# Fitting an antibody to ThiS

A lysine next to a greasy patch poses an awkward problem for a binder. Covering the patch strips away water, which suits hydrocarbon side chains but is costly for a charge unless a partner is waiting. This site on ThiS, a bacterial thiamine biosynthesis protein, presents that mixture, with further charged and polar groups around it.

The target sequence is: MQVNGQDHTHQEGLTLFGLLNQFGIAKERVAVMVNDQIYPAGQLEDVVLQPDDVIEIVKAMQGG

The starting antibody Fv is: VH: EVQLQQSGAELVKPGASVKLSCKASGYTFTDYWMYWVKQRPGQGPEWIGEIDPLNGNTKFNEKFKSKATLTVDKSSSTAYIQLSSLTSEDSAVYYCSSFGLNGNGFIVSDYWGQGTTLTVSS VL: DVVMTQTPKFLLVSAGDRVTITCKASQSVARQVAWYQQKPGQSPKLLIYYASNRYTGVPDRFTGSGYGTDFTFTISAVQAEDLAVYFCQQDNYFTSTFGGGTKLEIK

In silico complex, binder last:
Amino acid sequence: MQVNGQDHTHQEGLTLFGLLNQFGIAKERVAVMVNDQIYPAGQLEDVVLQPDDVIEIVKAMQGG
Amino acid sequence: EVQLQQSGAELVKPGASVKLSCKASGYTFTDYWMYWVKQRPGQGPEWIGEIDPLNGNTKFNEKFKSKATLTVDKSSSTAYIQLSSLTSEDSAVYYCSSFGLNGNGFIVSDYWGQGTTLTVSS
Amino acid sequence: DVVMTQTPKFLLVSAGDRVTITCKASQSVARQVAWYQQKPGQSPKLLIYYASNRYTGVPDRFTGSGYGTDFTFTISAVQAEDLAVYFCQQDNYFTSTFGGGTKLEIK
């Protein structure tokens, strides 16, 4: 799978929140795109990631 | 109106330290990341690093990790960069920039200070 | 660190010409590229973000495209007021890097 354009080793059962935790990223401070599905900050859903998923993590504003 | 007001020009001697300021107004200071950028005449900008004003967490360009210290004062909505062990290579314009996403999480909010000229001269 | 190689360094064109500026990233940055305009004596101004999205108030003649390592910025019909230095920026959440800039002059 890819994260921000870089190859990342997929692990069976890896979830989006698990991935963010591996990077030390607070889920409230980011928006995420998984295969063109946009998850705004504060609306992240924990989904199981697939080996060919394309993930983009971006900084997001809190409060506005 | 959003404004990032930077401190005035500095003329300093090699080996000294200097602390530059960037005062934010017109938006909630802790909502946006604060970036610092160095730009020498005739050269492209260099990202120095950034600070999250909410928690004080920083990220740095490796080139600047030992040169620059980033801090904030939430009570005055002011970000600071301290540059140490100054040399002529540190002579540049230094910008602060407040950067964030808005709307559907992908709109960039882009505010820049006017720049502070630092001259390091013997 | 991601290196952004921007070309060309200098362009001299006529009003109405099409300008193309490119940035090549040393490794993939997905679509996380922005383009800036810096007029003499001014702070940079954001034109394009996420490779292809125009920032608020930016005229339609400014466009961007690309994904991965190869990014293009285009001015479809250059105007005299477009005299500036243009540069790209990548921000992959972990680090940020600027291109070296392109000085645009209009004869």

Every structure here is computed, and every change in binding is a prediction rather than a measurement. Numbering runs sequentially along each chain instead of following an antibody scheme. Antibody residues are labelled heavy or light, and all others belong to ThiS.

In the starting model, target K59 forms salt bridges with heavy E50 and light D91, and a hydrogen bond with heavy Y35. Light Y93 and light F94 cover the hydrophobic target residues F23, I25 and V30, while CDR-L1 runs past N4, G5, Q6 and E56. Each candidate is made from, and compared with, the parent sequence, meaning the best design so far.

## The CDR-L3 aromatics and the surrounding loops

The first candidate, heavy W33F/light Y93F, has about the same predicted affinity as the parent sequence. Heavy F33 still lies against target K59 and also reaches R29. Light F93 keeps the tyrosine's contacts with I25, V30 and K59 and adds I57 and V58. Both positions stay aromatic, which may be why little changes, and neither mutation is kept.

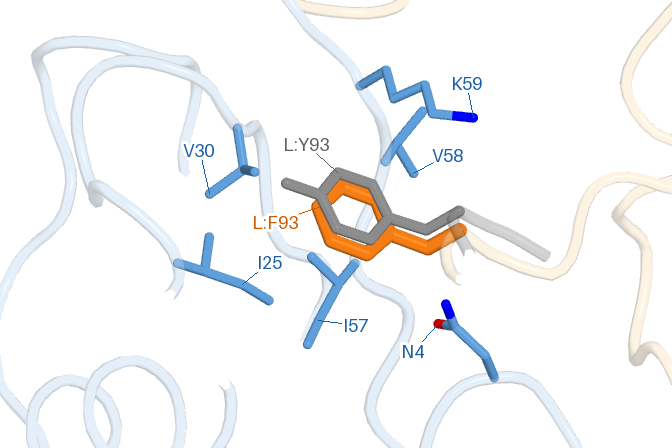
Light Y93F, with the old side chain in gray, the new one in orange, and target residues including I25, V30 and K59 in blue. Here and below, any dashes link polar atoms that lie close in one sampled model; the description keeps to bonds found in a majority of the models.

Light F94G is a poorer predicted binder. The original ring rests against target F23, and glycine has no side chain to offer in its place. The variant cannot be placed reliably on ThiS, so lost aromatic contact and a floppier loop are only plausible explanations.

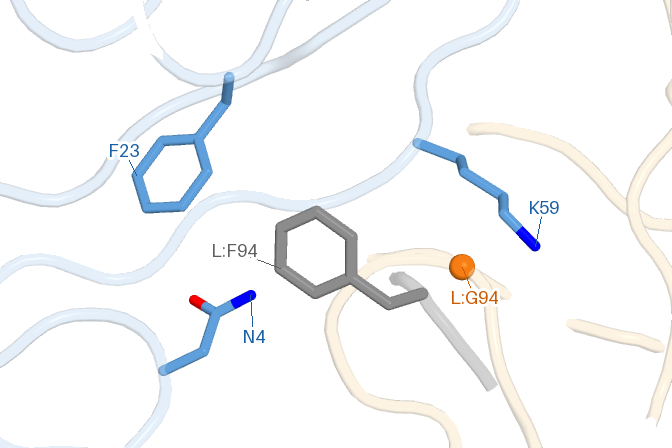
Light F94G near target N4, F23 and K59, with the variant laid onto the parent's pose.

With heavy D31Y/light F94M, predicted affinity is lower. In the parent sequence, heavy D31 touches target Q62 and light F94 meets F23, but the candidate's binding geometry is uncertain. Flexible methionine may be a weak substitute for a flat ring, though the bulky new tyrosine could equally be responsible.

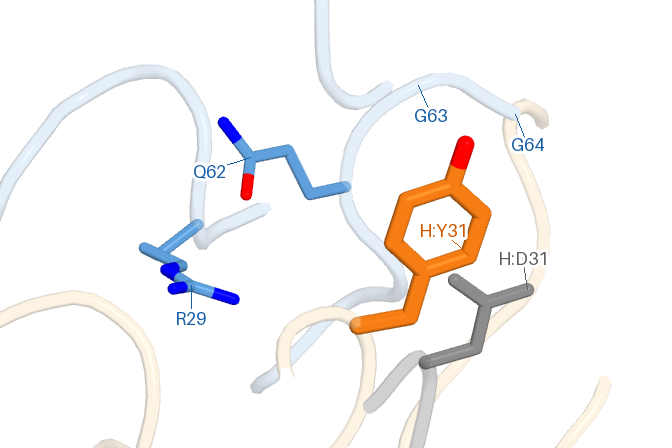
Heavy D31Y beside target R29, Q62, G63 and G64.

Heavy N57D leaves predicted affinity essentially unchanged. Neither the amide nor the acid makes a lasting target contact from this CDR-H2 position, so the added charge seems to have nothing to pair with.

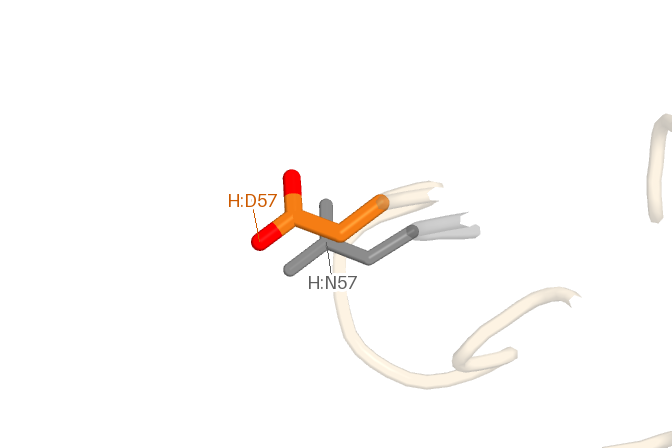
Heavy N57D, with no target residue close enough to be drawn.

Heavy Y35W, in CDR-H1, is neither a better nor a poorer predicted binder. The tyrosine's hydrogen bond to target K59 gives way to a glancing contact from tryptophan. That bond appears dispensable, perhaps because the lysine already has two acidic partners.

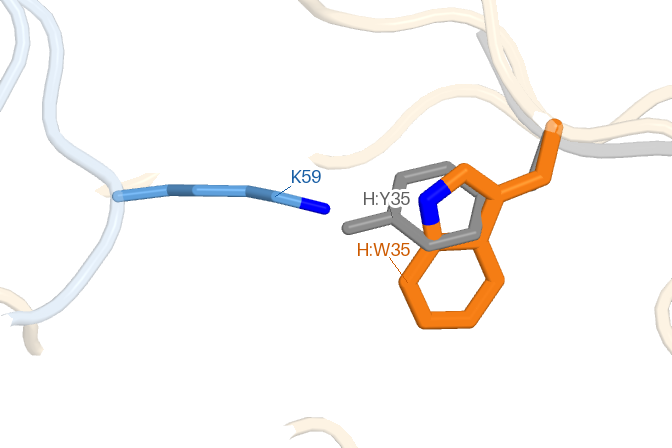
Heavy Y35W next to target K59.

Predicted affinity is lower for light Y93S. Tyrosine spans target I25, V30 and K59, and a short, polar serine is unlikely to cover that surface. The variant yields no trustworthy model of the complex in which to check this reading.

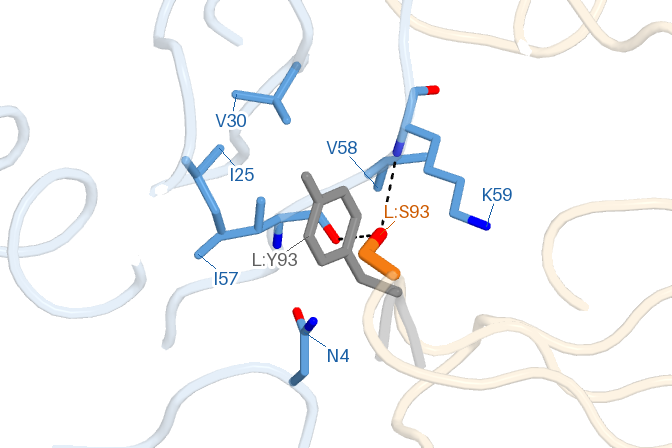
Light Y93S among target residues including I25, V30 and K59.

Light Y50I/light F94Y comes out level with the parent sequence in predicted affinity. In CDR-L2, light Y50 only grazes target V58, and isoleucine makes no consistent contact. Light Y94 sits against F23 just as phenylalanine does, suggesting that the position accepts a hydroxyl when the ring remains.

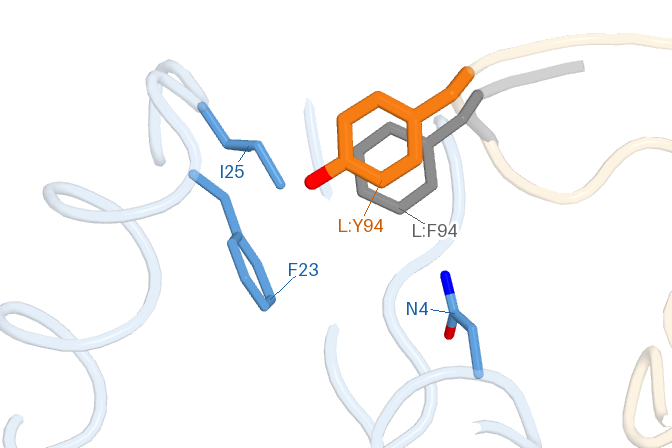
Light F94Y with target N4, F23 and I25.

Light Y93R is a much poorer predicted binder. Where the arginine would settle is unclear, as the modelled complex is unreliable. It replaces a ring lying against hydrophobic I25 and V30 and positively charged K59, so it probably faces both the cost of shedding water and repulsion from the target's lysine.

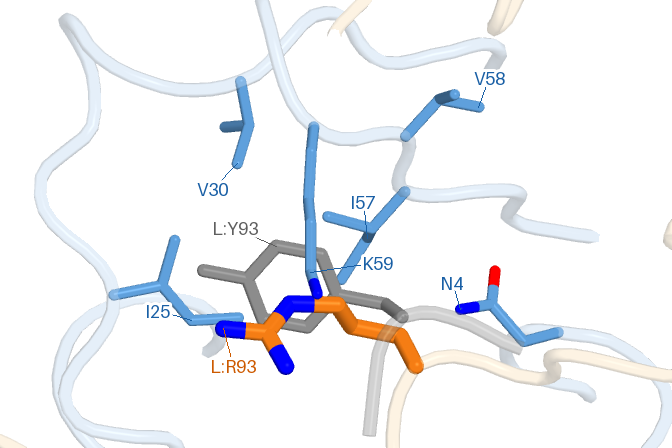
Light Y93R among target residues including I25, V30 and K59.

Light Y93F on its own makes no appreciable difference to predicted affinity. Phenylalanine preserves the contacts with target I25, V30 and K59 and adds I57. Set beside serine and arginine, it suggests that the ring does the work here and the hydroxyl is optional.

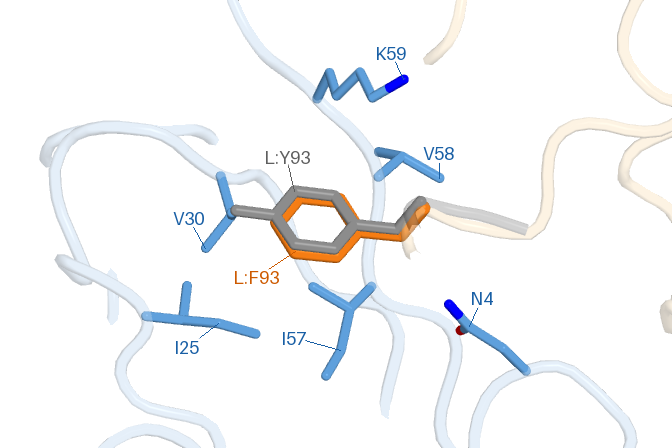
Light Y93F with target residues including I25, V30, I57 and K59.

## CDR-L1 and the edge of CDR-H1

Predicted affinity holds steady with light S28H. Histidine gives up serine's hydrogen bond to the backbone of target G5 but still leans on that residue. The bond from its own backbone to Q6 also survives, which may explain the tolerance, since main-chain bonds need no particular side chain.

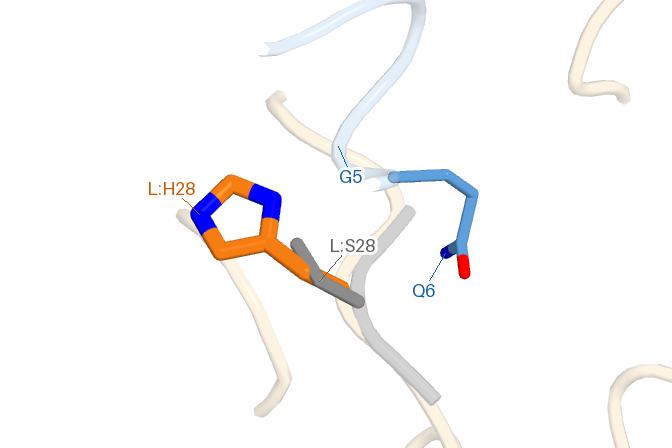
Light S28H beside target G5 and Q6.

Heavy T30N is a comparable predicted binder to the parent sequence. Threonine only brushes target R29, and asparagine brushes R29 and Q62, contacts that seem too faint to matter. The starting design remains the parent.

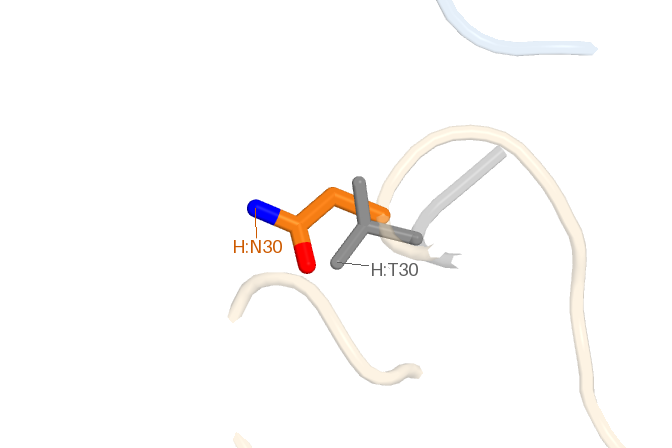
Heavy T30N, with no target residue near enough to appear.

Light Q32L is a better predicted binder and becomes the parent sequence. Glutamine hydrogen-bonds to target N4 and the backbone of I57, whereas leucine simply nestles against N4. Elsewhere, the backbone of heavy T30 gains a hydrogen bond to R29, though that also appears in candidates with unchanged predicted affinity.

How can giving up hydrogen bonds help? A polar group must break its bonds with water before making new ones at an interface, so the net gain can be small. Leucine may fill the same space at a lower cost.

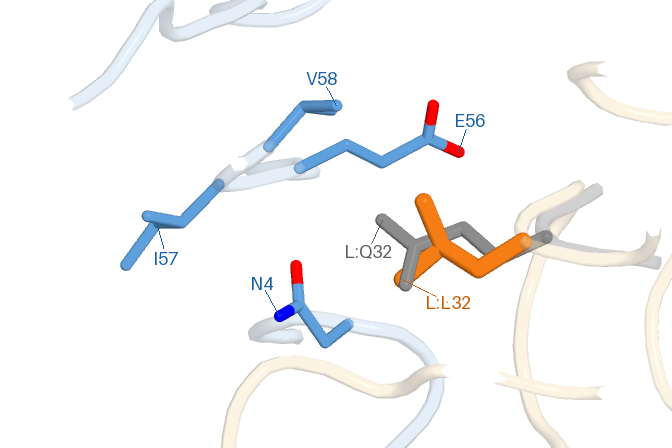
Light Q32L with target N4, E56, I57 and V58.

Adding light A30S gives higher predicted affinity, and the mutation is carried forward. Alanine merely touches target E56, while serine keeps that contact and adds a hydrogen bond. A small hydroxyl is a natural partner for a glutamate and demands little extra room, which likely explains the gain. Across the interface, heavy N104 also comes to rest against I38.

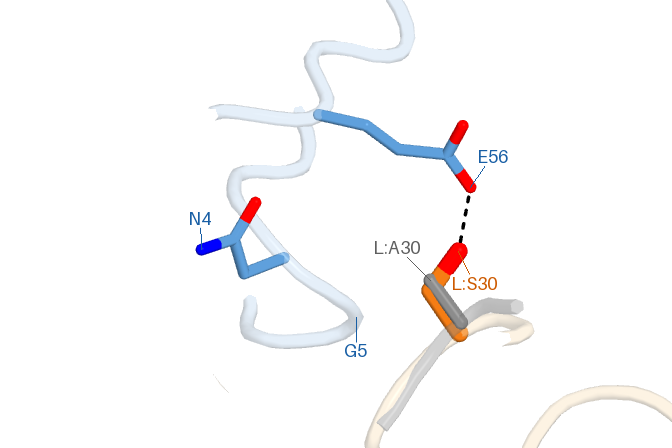
Light A30S near target N4, G5 and E56.

With light L32S, predicted affinity is much lower. Serine loses leucine's contact with target N4 and finds no stable replacement. Light S30 also loses its close packing with E56, heavy N104 leaves I38, and a salt bridge that light R31 makes to D36 in the parent disappears. Taken together, the variants at light position 32 suggest a preference for nonpolar bulk: glutamine has the reach but is polar, and serine is both polar and short.

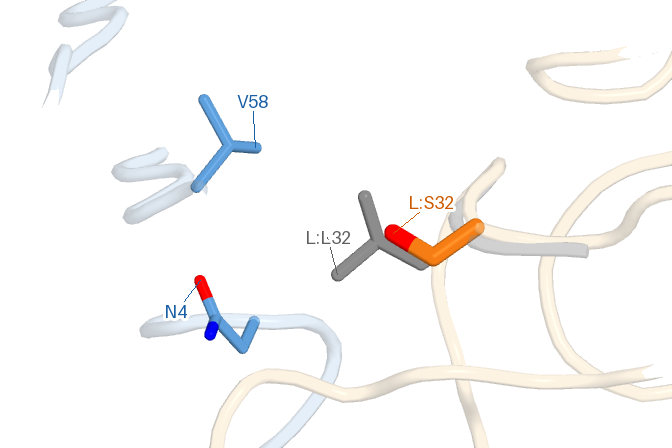
Light L32S beside target N4 and V58.

## The lysine pocket and CDR-H3

Heavy E50L, in CDR-H2, is a poorer predicted binder. Leucine still touches target K59 but cannot make the glutamate's salt bridge. The antibody's own lysine, heavy K59, no longer sits close to that like charge, and the backbone of light Y93 gains a hydrogen bond to the target lysine. These changes apparently fall short of replacing the charge pair, and contacts with I38 and D36 are lost as well.

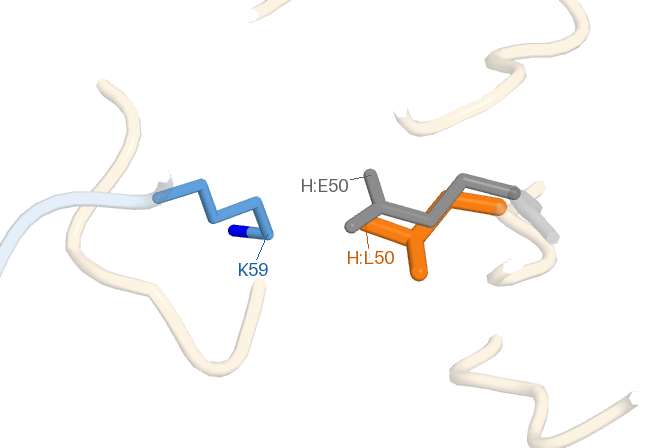
Heavy E50L next to target K59.

For heavy G103I/light D91T, predicted affinity is far lower. In the parent sequence, heavy G103 makes a main-chain hydrogen bond with the backbone of target A41, and light D91 forms a salt bridge with K59. Neither replacement holds a target contact, and heavy Y35 and heavy L101 also let go of the lysine. Removing the acid could do the damage, as could forcing a branched residue into a glycine's place in CDR-H3, and this pair cannot separate the two.

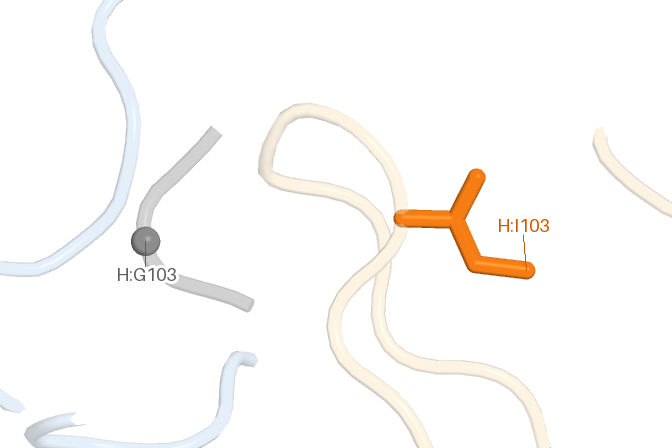
Heavy G103I, with the old binder laid onto the new pose and no target residue close enough to be drawn.

Heavy N104K/heavy D110N is a better predicted binder, and both CDR-H3 mutations are kept. Heavy position 104 shifts its contact from target I38 to P40, while heavy position 110 has no regular target contact before or after. Heavy W33 gains R29 and A60, and heavy F99 gains K59. In exchange, heavy Y32 loses M61, heavy F106 loses I38, and heavy Y35 loses its hydrogen bond to K59. The more positive loop may settle differently, but these contacts do not clearly explain the gain, and neither mutation can be credited alone.

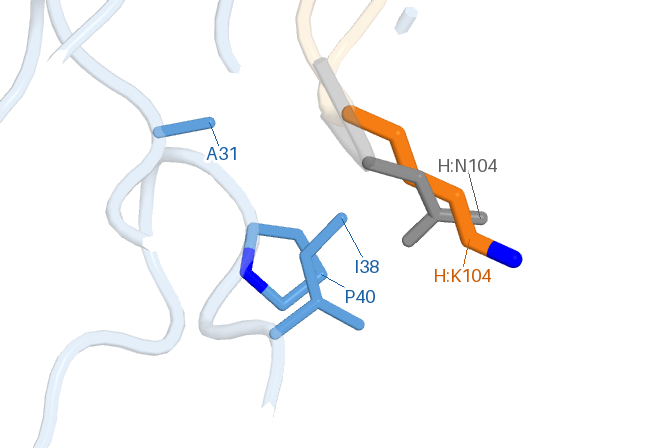
Heavy N104K with target A31, I38 and P40.

## The whole interface

The best design carries light Q32L/light A30S/heavy N104K/heavy D110N. It is a far better predicted binder than the starting antibody, although confidence in its modelled interface is only moderate.

Its sequence is: VH: EVQLQQSGAELVKPGASVKLSCKASGYTFTDYWMYWVKQRPGQGPEWIGEIDPLNGNTKFNEKFKSKATLTVDKSSSTAYIQLSSLTSEDSAVYYCSSFGLNGKGFIVSNYWGQGTTLTVSS VL: DVVMTQTPKFLLVSAGDRVTITCKASQSVSRLVAWYQQKPGQSPKLLIYYASNRYTGVPDRFTGSGYGTDFTFTISAVQAEDLAVYFCQQDNYFTSTFGGGTKLEIK

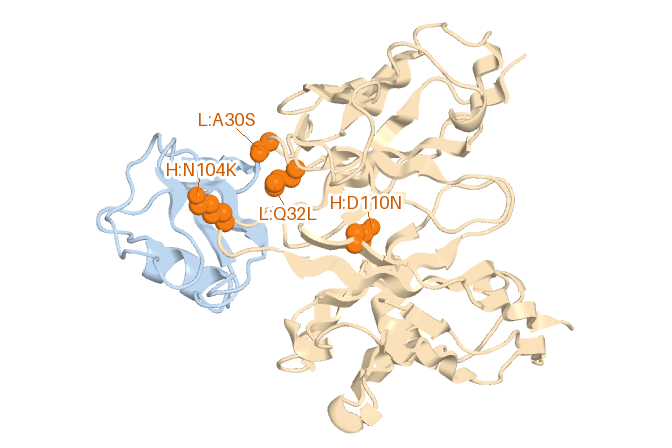
The whole final complex, with ThiS in pale blue, the antibody in pale orange and the side chains that differ from the start as orange spheres.

The predictions favor a binder that answers target K59 with acids at heavy 50 and light 91, and covers the neighboring F23, I25 and V30 with aromatic rings at light 93 and light 94. Either phenylalanine or tyrosine appears to serve. Along CDR-L1, they favor leucine at light 32 against N4 and a small hydrogen-bond donor at light 30 facing E56. In CDR-H3, they favor lysine at heavy 104 together with asparagine at heavy 110. Glycine is the safer choice at heavy 103, whose backbone bonds to A41 and M61 in the final model.

The changes to avoid, by these predictions, are removing the lysine's acidic partners, stripping the rings from CDR-L3, putting a positive charge at light 93, and shrinking light 32 to a small polar residue. Swaps at the fringe, such as those at heavy 30 and heavy 57, are predicted to make little difference.